Our target was an ABM domain-containing protein from Vibrio: METVIETVQFRLTAGTTEQDAIAAAKQSQTFVKNLPGFLYRSLSHEATDDVWTDIIYWRSMDDAKQAGKQIKQAIEFQPLLSMIDCESFELKHHNLKMCSELEK

The binder, a nanobody, started from this sequence: QVQLVESGGGLVQAGGSLRLSCAASGFTGTIGIMAWYRQAPGKQRELVAAIYSNGRLDYADFVKGRFTISRGNAKNTVYLQMNSLSVEDTAVYYCATVLRNARGTYPTYWGQGTQVTVSS

Co-folded model of the target and the binder:
């Protein structure tokens, strides 16, 4: 089984602040950190196009897909999900082919 | 102090109906999401229905049109109308919400639950 990188891209709904999105993402992490196969997560923002990217590393594709089902049901995730402009939402899974060590 | 109090559970015959209520108190402003979850013995908690501040509703697939979530006249009360109940609906039903606090975080709050038992 190969490590899977899940990428989620989205814009925020009108009126949602960056601070709200960051706080909501932190709340969602209290759930994600305990999901089977969770390895690493980062949330980033690209300012020119105002696009947020949530990147999650999973131990396997199976883990990523099972997590997606549980995330839809988790109240901890609902603030972040409510902030996503659904017309902008894109989710993709990638098979990890190379990864360097992350230094300080 | 934020409190969620469920009521309306009980024993009902299969095919019957129950209406659950959840009253929220101890907060300022409007609750952005209220949801009902249920947990049967030995099973994991599962979402039943959710209602959002923008009026959006979500229902679990197993609901199949039998349940309706709604807000009361006071924005701090949420109902779950459950019709056509079956033995498989037997569980403790919890209401839950997520509220932005003064520190800028989004803690989750849960009620203590109300038992629903459906007899065959």
């Amino acid at each position: 089984m190969e490590t899977v990188i899940e990428t989620v891209q989205f814009r925020l709904t009108a009126g949602t602040t960056e601070q709200d999105a960051i706080a909501a993402a932190k709340q969602s992490q209290t759930f994600v950190k305990n999901l089977p196969g969770f390895l690493y997560r980062s949330l980033s923002h690209e300012a020119t196009d105002d696009v947020w990217t949530d990147i999650i590393y999973w131990r396997s594709m199976d883990d990523a897909k099972q997590a997606g089902k549980q995330i839809k049901q988790a109240i901890e995730f609902q603030p972040l999900l409510s902030m996503i402009d659904c017309e902008s939402f894109e989710l993709k899974h990638h098979n990890l082919k190379m990864c360097s060590e992350l230094e300080k | 102090q934020v409190q969620l109090v469920e009521s309306g559970g009980g024993l009902v015959q299969a095919g019957g109906s129950l209406r659950l209520s959840c009253a929220a108190s101890g907060f300022t402003g409007t609750i952005g999401i209220m949801a009902w979850y249920r947990q049967a013995p030995g099973k994991q908690r599962e979402l039943v229905a959710a209602i959002y501040s923008n009026g959006r509703l979500d229902y679990a697939d197993f609901v199949k049109g039998r349940f309706t979530i709604s807000r009361g006249n006071a924005k701090n009360t949420v109902y779950l109308q459950m019709n056509s109940l079956s033995v498989e609906d037997t569980a403790v039903y919890y209401c839950a919400t997520v509220l932005r606090n003064a520190r800028g975080t989004y803690p989750t709050y849960w009620g203590q639950g109300t038992q629903v038992t459906v007899s065959s």

The site was mostly helical, with target residues D20, A23, A24 and Q27 on one stretch and K72 to C86 spanning another. I number each chain sequentially, without an antibody scheme. Every structure and every effect on binding here was computed rather than measured.

At the start, the binder's I33, Y37, V98 and W110 surrounded target I75, while its Y106, in CDR3, lay across both stretches. Binder Y37 also hydrogen-bonded to the target backbone, Y52 to target Q78, and T108 to target Q27. Binder R100 formed a salt bridge with target D20.

The first variant was I33->L, in CDR1, and its predicted affinity was compromised. The isoleucine had rested against target I75 and Q78, whereas with leucine the binder could not be placed reliably. The two side chains are isomers, so shape probably mattered here. The starting design stayed.

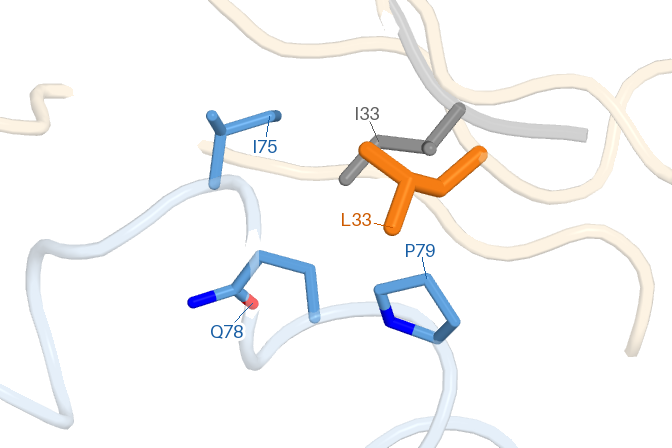
Binder I33->L beside target I75, Q78 and P79, with the old side chain gray, the new one orange and target residues blue. Here and below, any dashes link polar atoms that lie close in one sampled model; only those that persist from model to model count as bonds in the text.

With the starting design as the baseline, Y106->M kept predicted affinity about level. Methionine retained the tyrosine's contacts with target A23, A24, Q27 and P79, and its backbone hydrogen bond to Q27, but missed M83. Other contacts shifted too. A flexible nonpolar chain could apparently stand in for the ring, but the substitution was not kept.

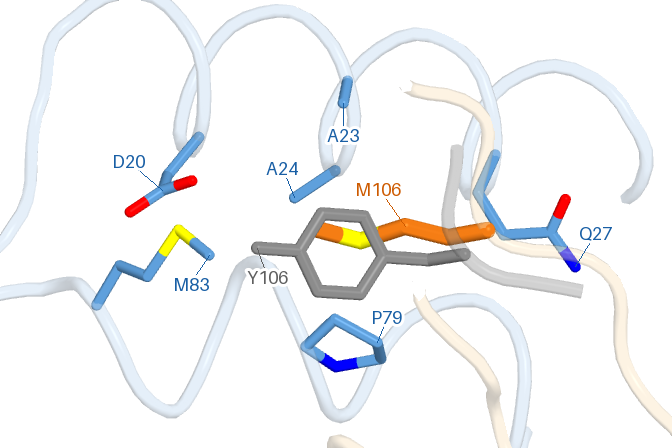
Binder Y106->M among target D20, A23, A24, Q27, P79 and M83.

The combination of I33->Q, Y52->N and V98->Y severely compromised predicted affinity. The original residues had together engaged target I75, Q78 and P79; the variant had no dependable pose. Added polarity at 33, shorter reach at 52 or crowding at 98 could each have contributed. None was carried forward.

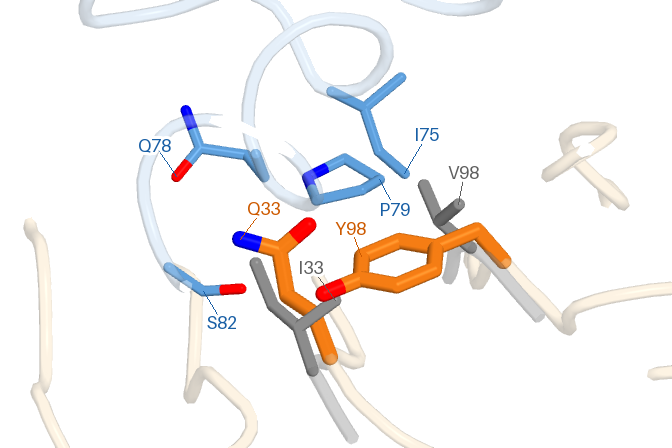
Binder V98->Y and I33->Q with target I75, Q78, P79 and S82.

With G104->F, in CDR3, the binder's modelled hold on the target loosened. Glycine had only grazed target A23, and the variant's placement was uncertain. The loop may have needed glycine's small size or backbone freedom, and glycine stayed.

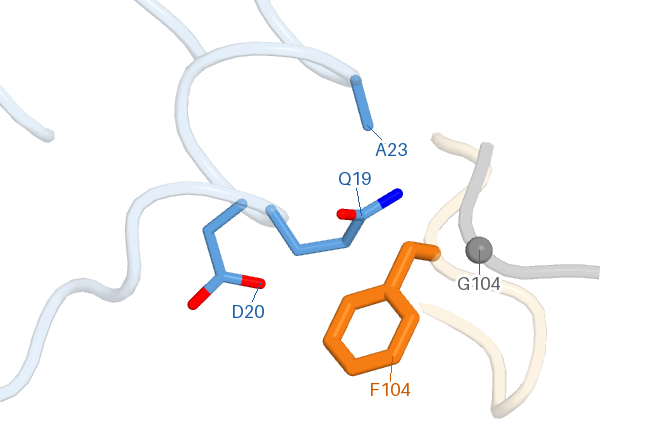
Binder G104->F near target Q19, D20 and A23.

For Y52->F, R56->K and R100->S together, expected affinity was reduced. Binder Y52 had bonded to target Q78 and R100 to target D20, while R56 had no regular partner. No trustworthy pose emerged. Losing the hydroxyl or the salt bridge could explain the drop, but I cannot separate them. The variant was set aside.

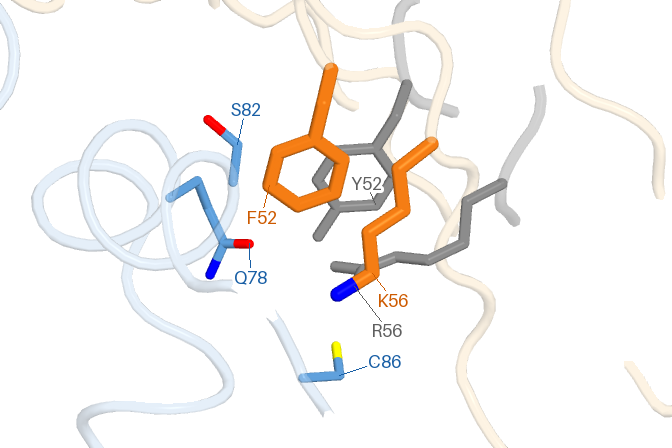
Binder Y52->F and R56->K with target Q78, S82 and C86.

Against the starting design, still the best so far, T108->D sharply lowered predicted affinity and was dropped. This CDR3 threonine had hydrogen-bonded to target Q27, and the aspartate variant found no convincing fit. A negative charge was plausibly unwelcome so close to the target's nonpolar I75 and acidic E76.

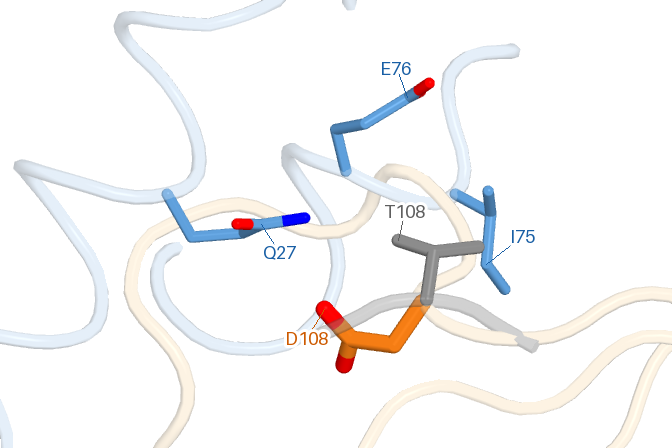
Binder T108->D, laid onto the earlier design's pose, with target Q27, I75 and E76.

Next door, the P107->T substitution boosted predicted affinity. Proline and threonine both merely brushed target Q27. Elsewhere, binder V98 gained contact with Q27, while binder Y106 lost its backbone hydrogen bond to it. Removing proline's constraint may have let CDR3 settle differently. This became the best design so far.

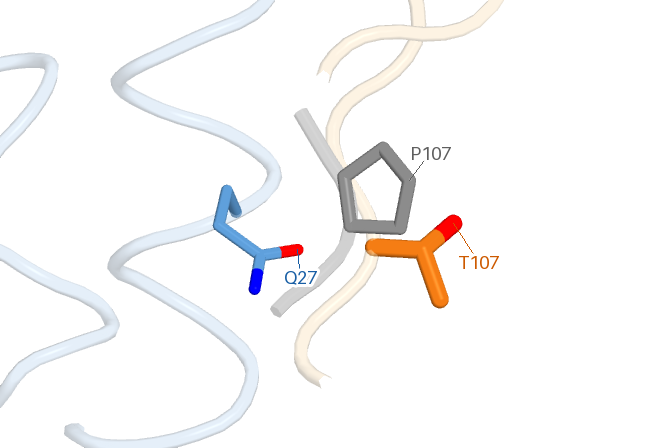
Binder P107->T beside target Q27.

With Y106->L added to that design, the computed hold loosened. Leucine met target A23, A24, Q27 and P79 just as tyrosine had, and contacts even appeared elsewhere, including binder Y52 against target S82 and a backbone hydrogen bond between binder L47 and target Q73. The contacts did not explain the loss. Tyrosine stayed.

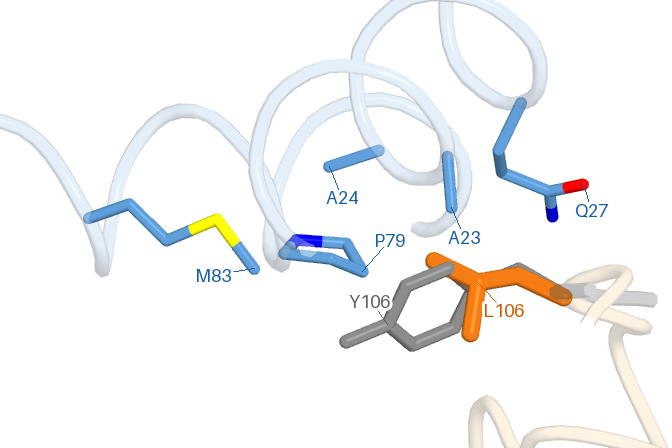
Binder Y106->L with target A23, A24, Q27, P79 and M83.

For I33->V, G104->K and Y106->W together, predicted affinity was badly compromised. The old residues had touched target I75 and Q78 and the patch around A23; the new ones could not be located with confidence. Lysine and tryptophan may have overloaded CDR3 with bulk, though no substitution was isolated. The P107->T design remained ahead.

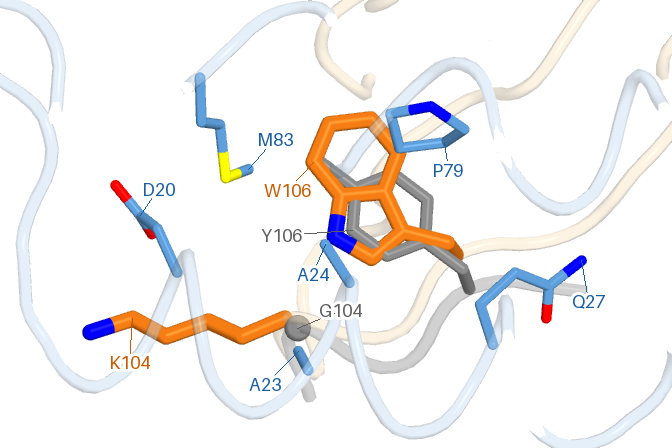
Binder Y106->W and G104->K with target D20, A23, A24, Q27, P79 and M83.

Relative to the best design so far, Y52->T lowered expected affinity. This CDR2 tyrosine had hydrogen-bonded to target Q78, whereas threonine made no lasting contact. Both carry a hydroxyl, but threonine's probably sat too close to the backbone to reach. Tyrosine was retained.

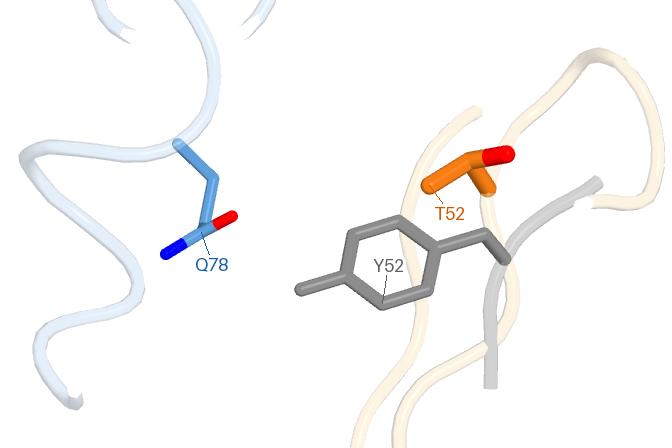
Binder Y52->T beside target Q78.

The combination of G32->Q, I33->V and Y106->L boosted predicted affinity. Position 32 had no consistent target contact before or after. Valine lay against target Q78 and P79, where isoleucine had met I75 and Q78, and leucine covered the same patch as tyrosine. Binder Y52 now leaned on target Q78 and S82, and binder L47 traded packing against target Q73 for a backbone hydrogen bond.

Remember that Y106->L alone had scored worse, and I33->V had belonged to a losing variant. A substitution's effect seems to depend on its company, and I cannot credit any one of these. All three were carried forward.

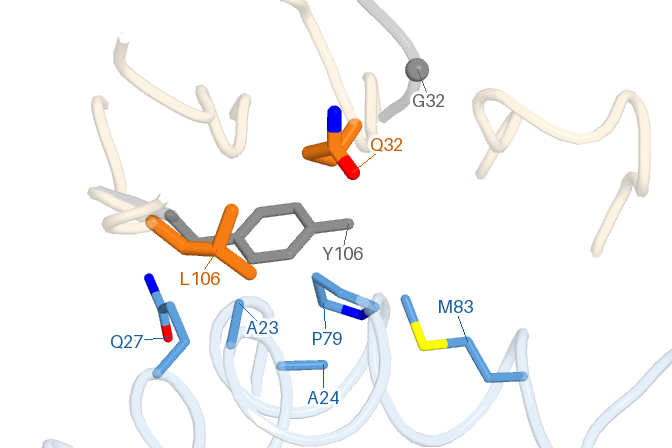
Binder Y106->L and G32->Q with target A23, A24, Q27, P79 and M83.

With D58->N, in CDR2, the modelled hold tightened. Either residue made only glancing contact with target Q78, so the contacts offered no explanation. Asparagine keeps roughly the same shape without the charge, which may have been easier to accommodate at the rim of the interface. It joined the best design so far.

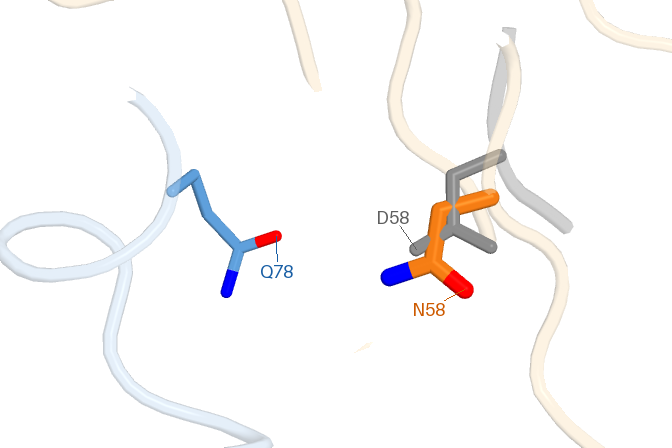
Binder D58->N beside target Q78.

For T108->A, predicted affinity was improved. Threonine had by now both bonded to target Q27 and rested against target I75; alanine kept only the I75 contact. A hydrogen bond must repay the cost of taking its partners out of water, and perhaps this one did not. Together with the aspartate result, that suggested a preference for something small and nonpolar. Alanine was kept.

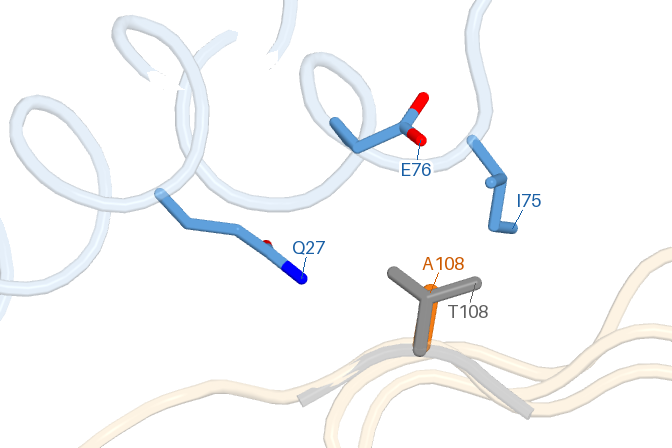
Binder T108->A with target Q27, I75 and E76.

From that new baseline, L106->R greatly lowered computed affinity. Leucine had covered target A23, A24, Q27 and P79, while arginine left the binder without a reliable pose. Burying a long, charged side chain on this largely nonpolar patch was probably costly, even with target D20 nearby. Leucine stayed.

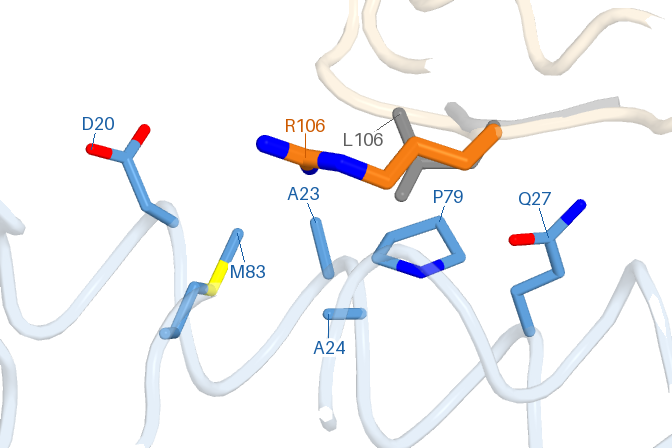
Binder L106->R, laid onto the earlier design's pose, with target D20, A23, A24, Q27, P79 and M83.

The substitutions R100->Y, G104->A and L106->V together heavily compromised predicted affinity. Tyrosine touched target A23 in place of the salt bridge to D20, alanine lost glycine's faint contact with A23, and valine reached only target Q27. Both lost charge pairing and thinner packing may have contributed. The variant was discarded.

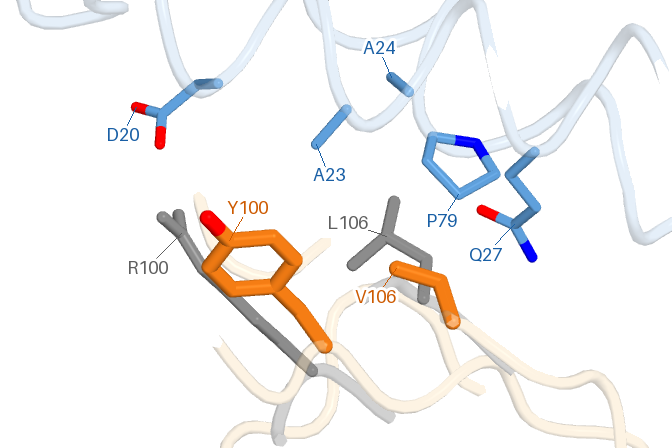
Binder L106->V and R100->Y with target D20, A23, A24, Q27 and P79.

With A35->F, N54->S and L106->F, the expected hold loosened greatly. Binder F35 pressed against target I75 and Q78, where alanine had scarcely reached I75, and F106 added target M83. Binder R56 also gained a hydrogen bond to the backbone of target L81. However, serine lost N54's bond to the backbone of target S82, binder V33 left target Q78 and P79, and binder Y52 stopped packing against Q78. The new rings may have displaced their neighbours. None of the three was kept.

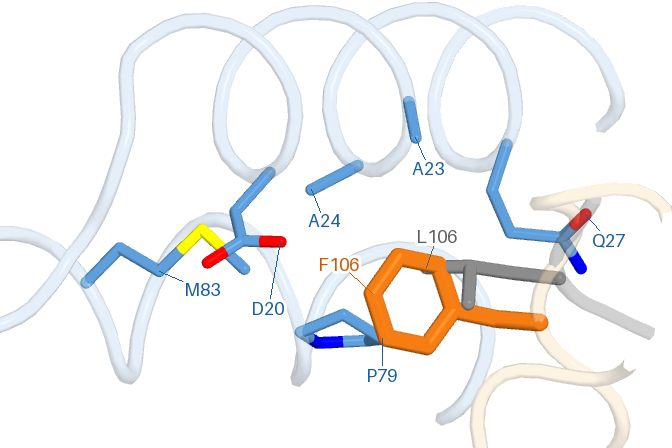
Binder L106->F with target D20, A23, A24, Q27, P79 and M83.

The best design overall therefore carried G32->Q, I33->V, D58->N, Y106->L, P107->T and T108->A. It ranked far above the start in predicted binding, and its interface was modelled with confidence.

Here is its sequence: QVQLVESGGGLVQAGGSLRLSCAASGFTGTIQVMAWYRQAPGKQRELVAAIYSNGRLNYADFVKGRFTISRGNAKNTVYLQMNSLSVEDTAVYYCATVLRNARGTLTAYWGQGTQVTVSS

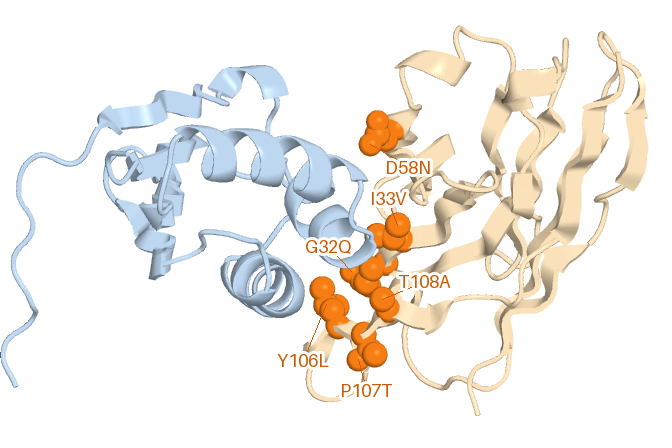
The whole final complex, with the target pale blue, the binder pale orange and side chains that differ from the start as orange spheres.

So what does this target want from a binder? The predictions favored nonpolar cover for target I75 and P79, supplied by binder V33, Y37, A96, V98, A108 and W110. They favored an uncharged side chain at binder 106 long enough to span target A23, A24, Q27 and P79: tyrosine and methionine were comparable, and leucine came out ahead only alongside Q32 and V33. Around this core, the best design paired binder R100 with target D20 and binder Y52 with target Q78, while binder Y37, N54 and R56 bonded to the target backbone. It also did better with neutral asparagine at 58, threonine in place of proline at 107, and small, nonpolar alanine at 108.

The predictions argued against arginine at binder 106, aspartate at 108, leucine at 33, a bulky ring at 104 and a short side chain at 52. Aromatics at 35 or 98, and the loss of R100, appeared only in losing combinations, so treat those as cautions. Above all, the predictions favored side chains that fit together, even when an alternative touched more of the target.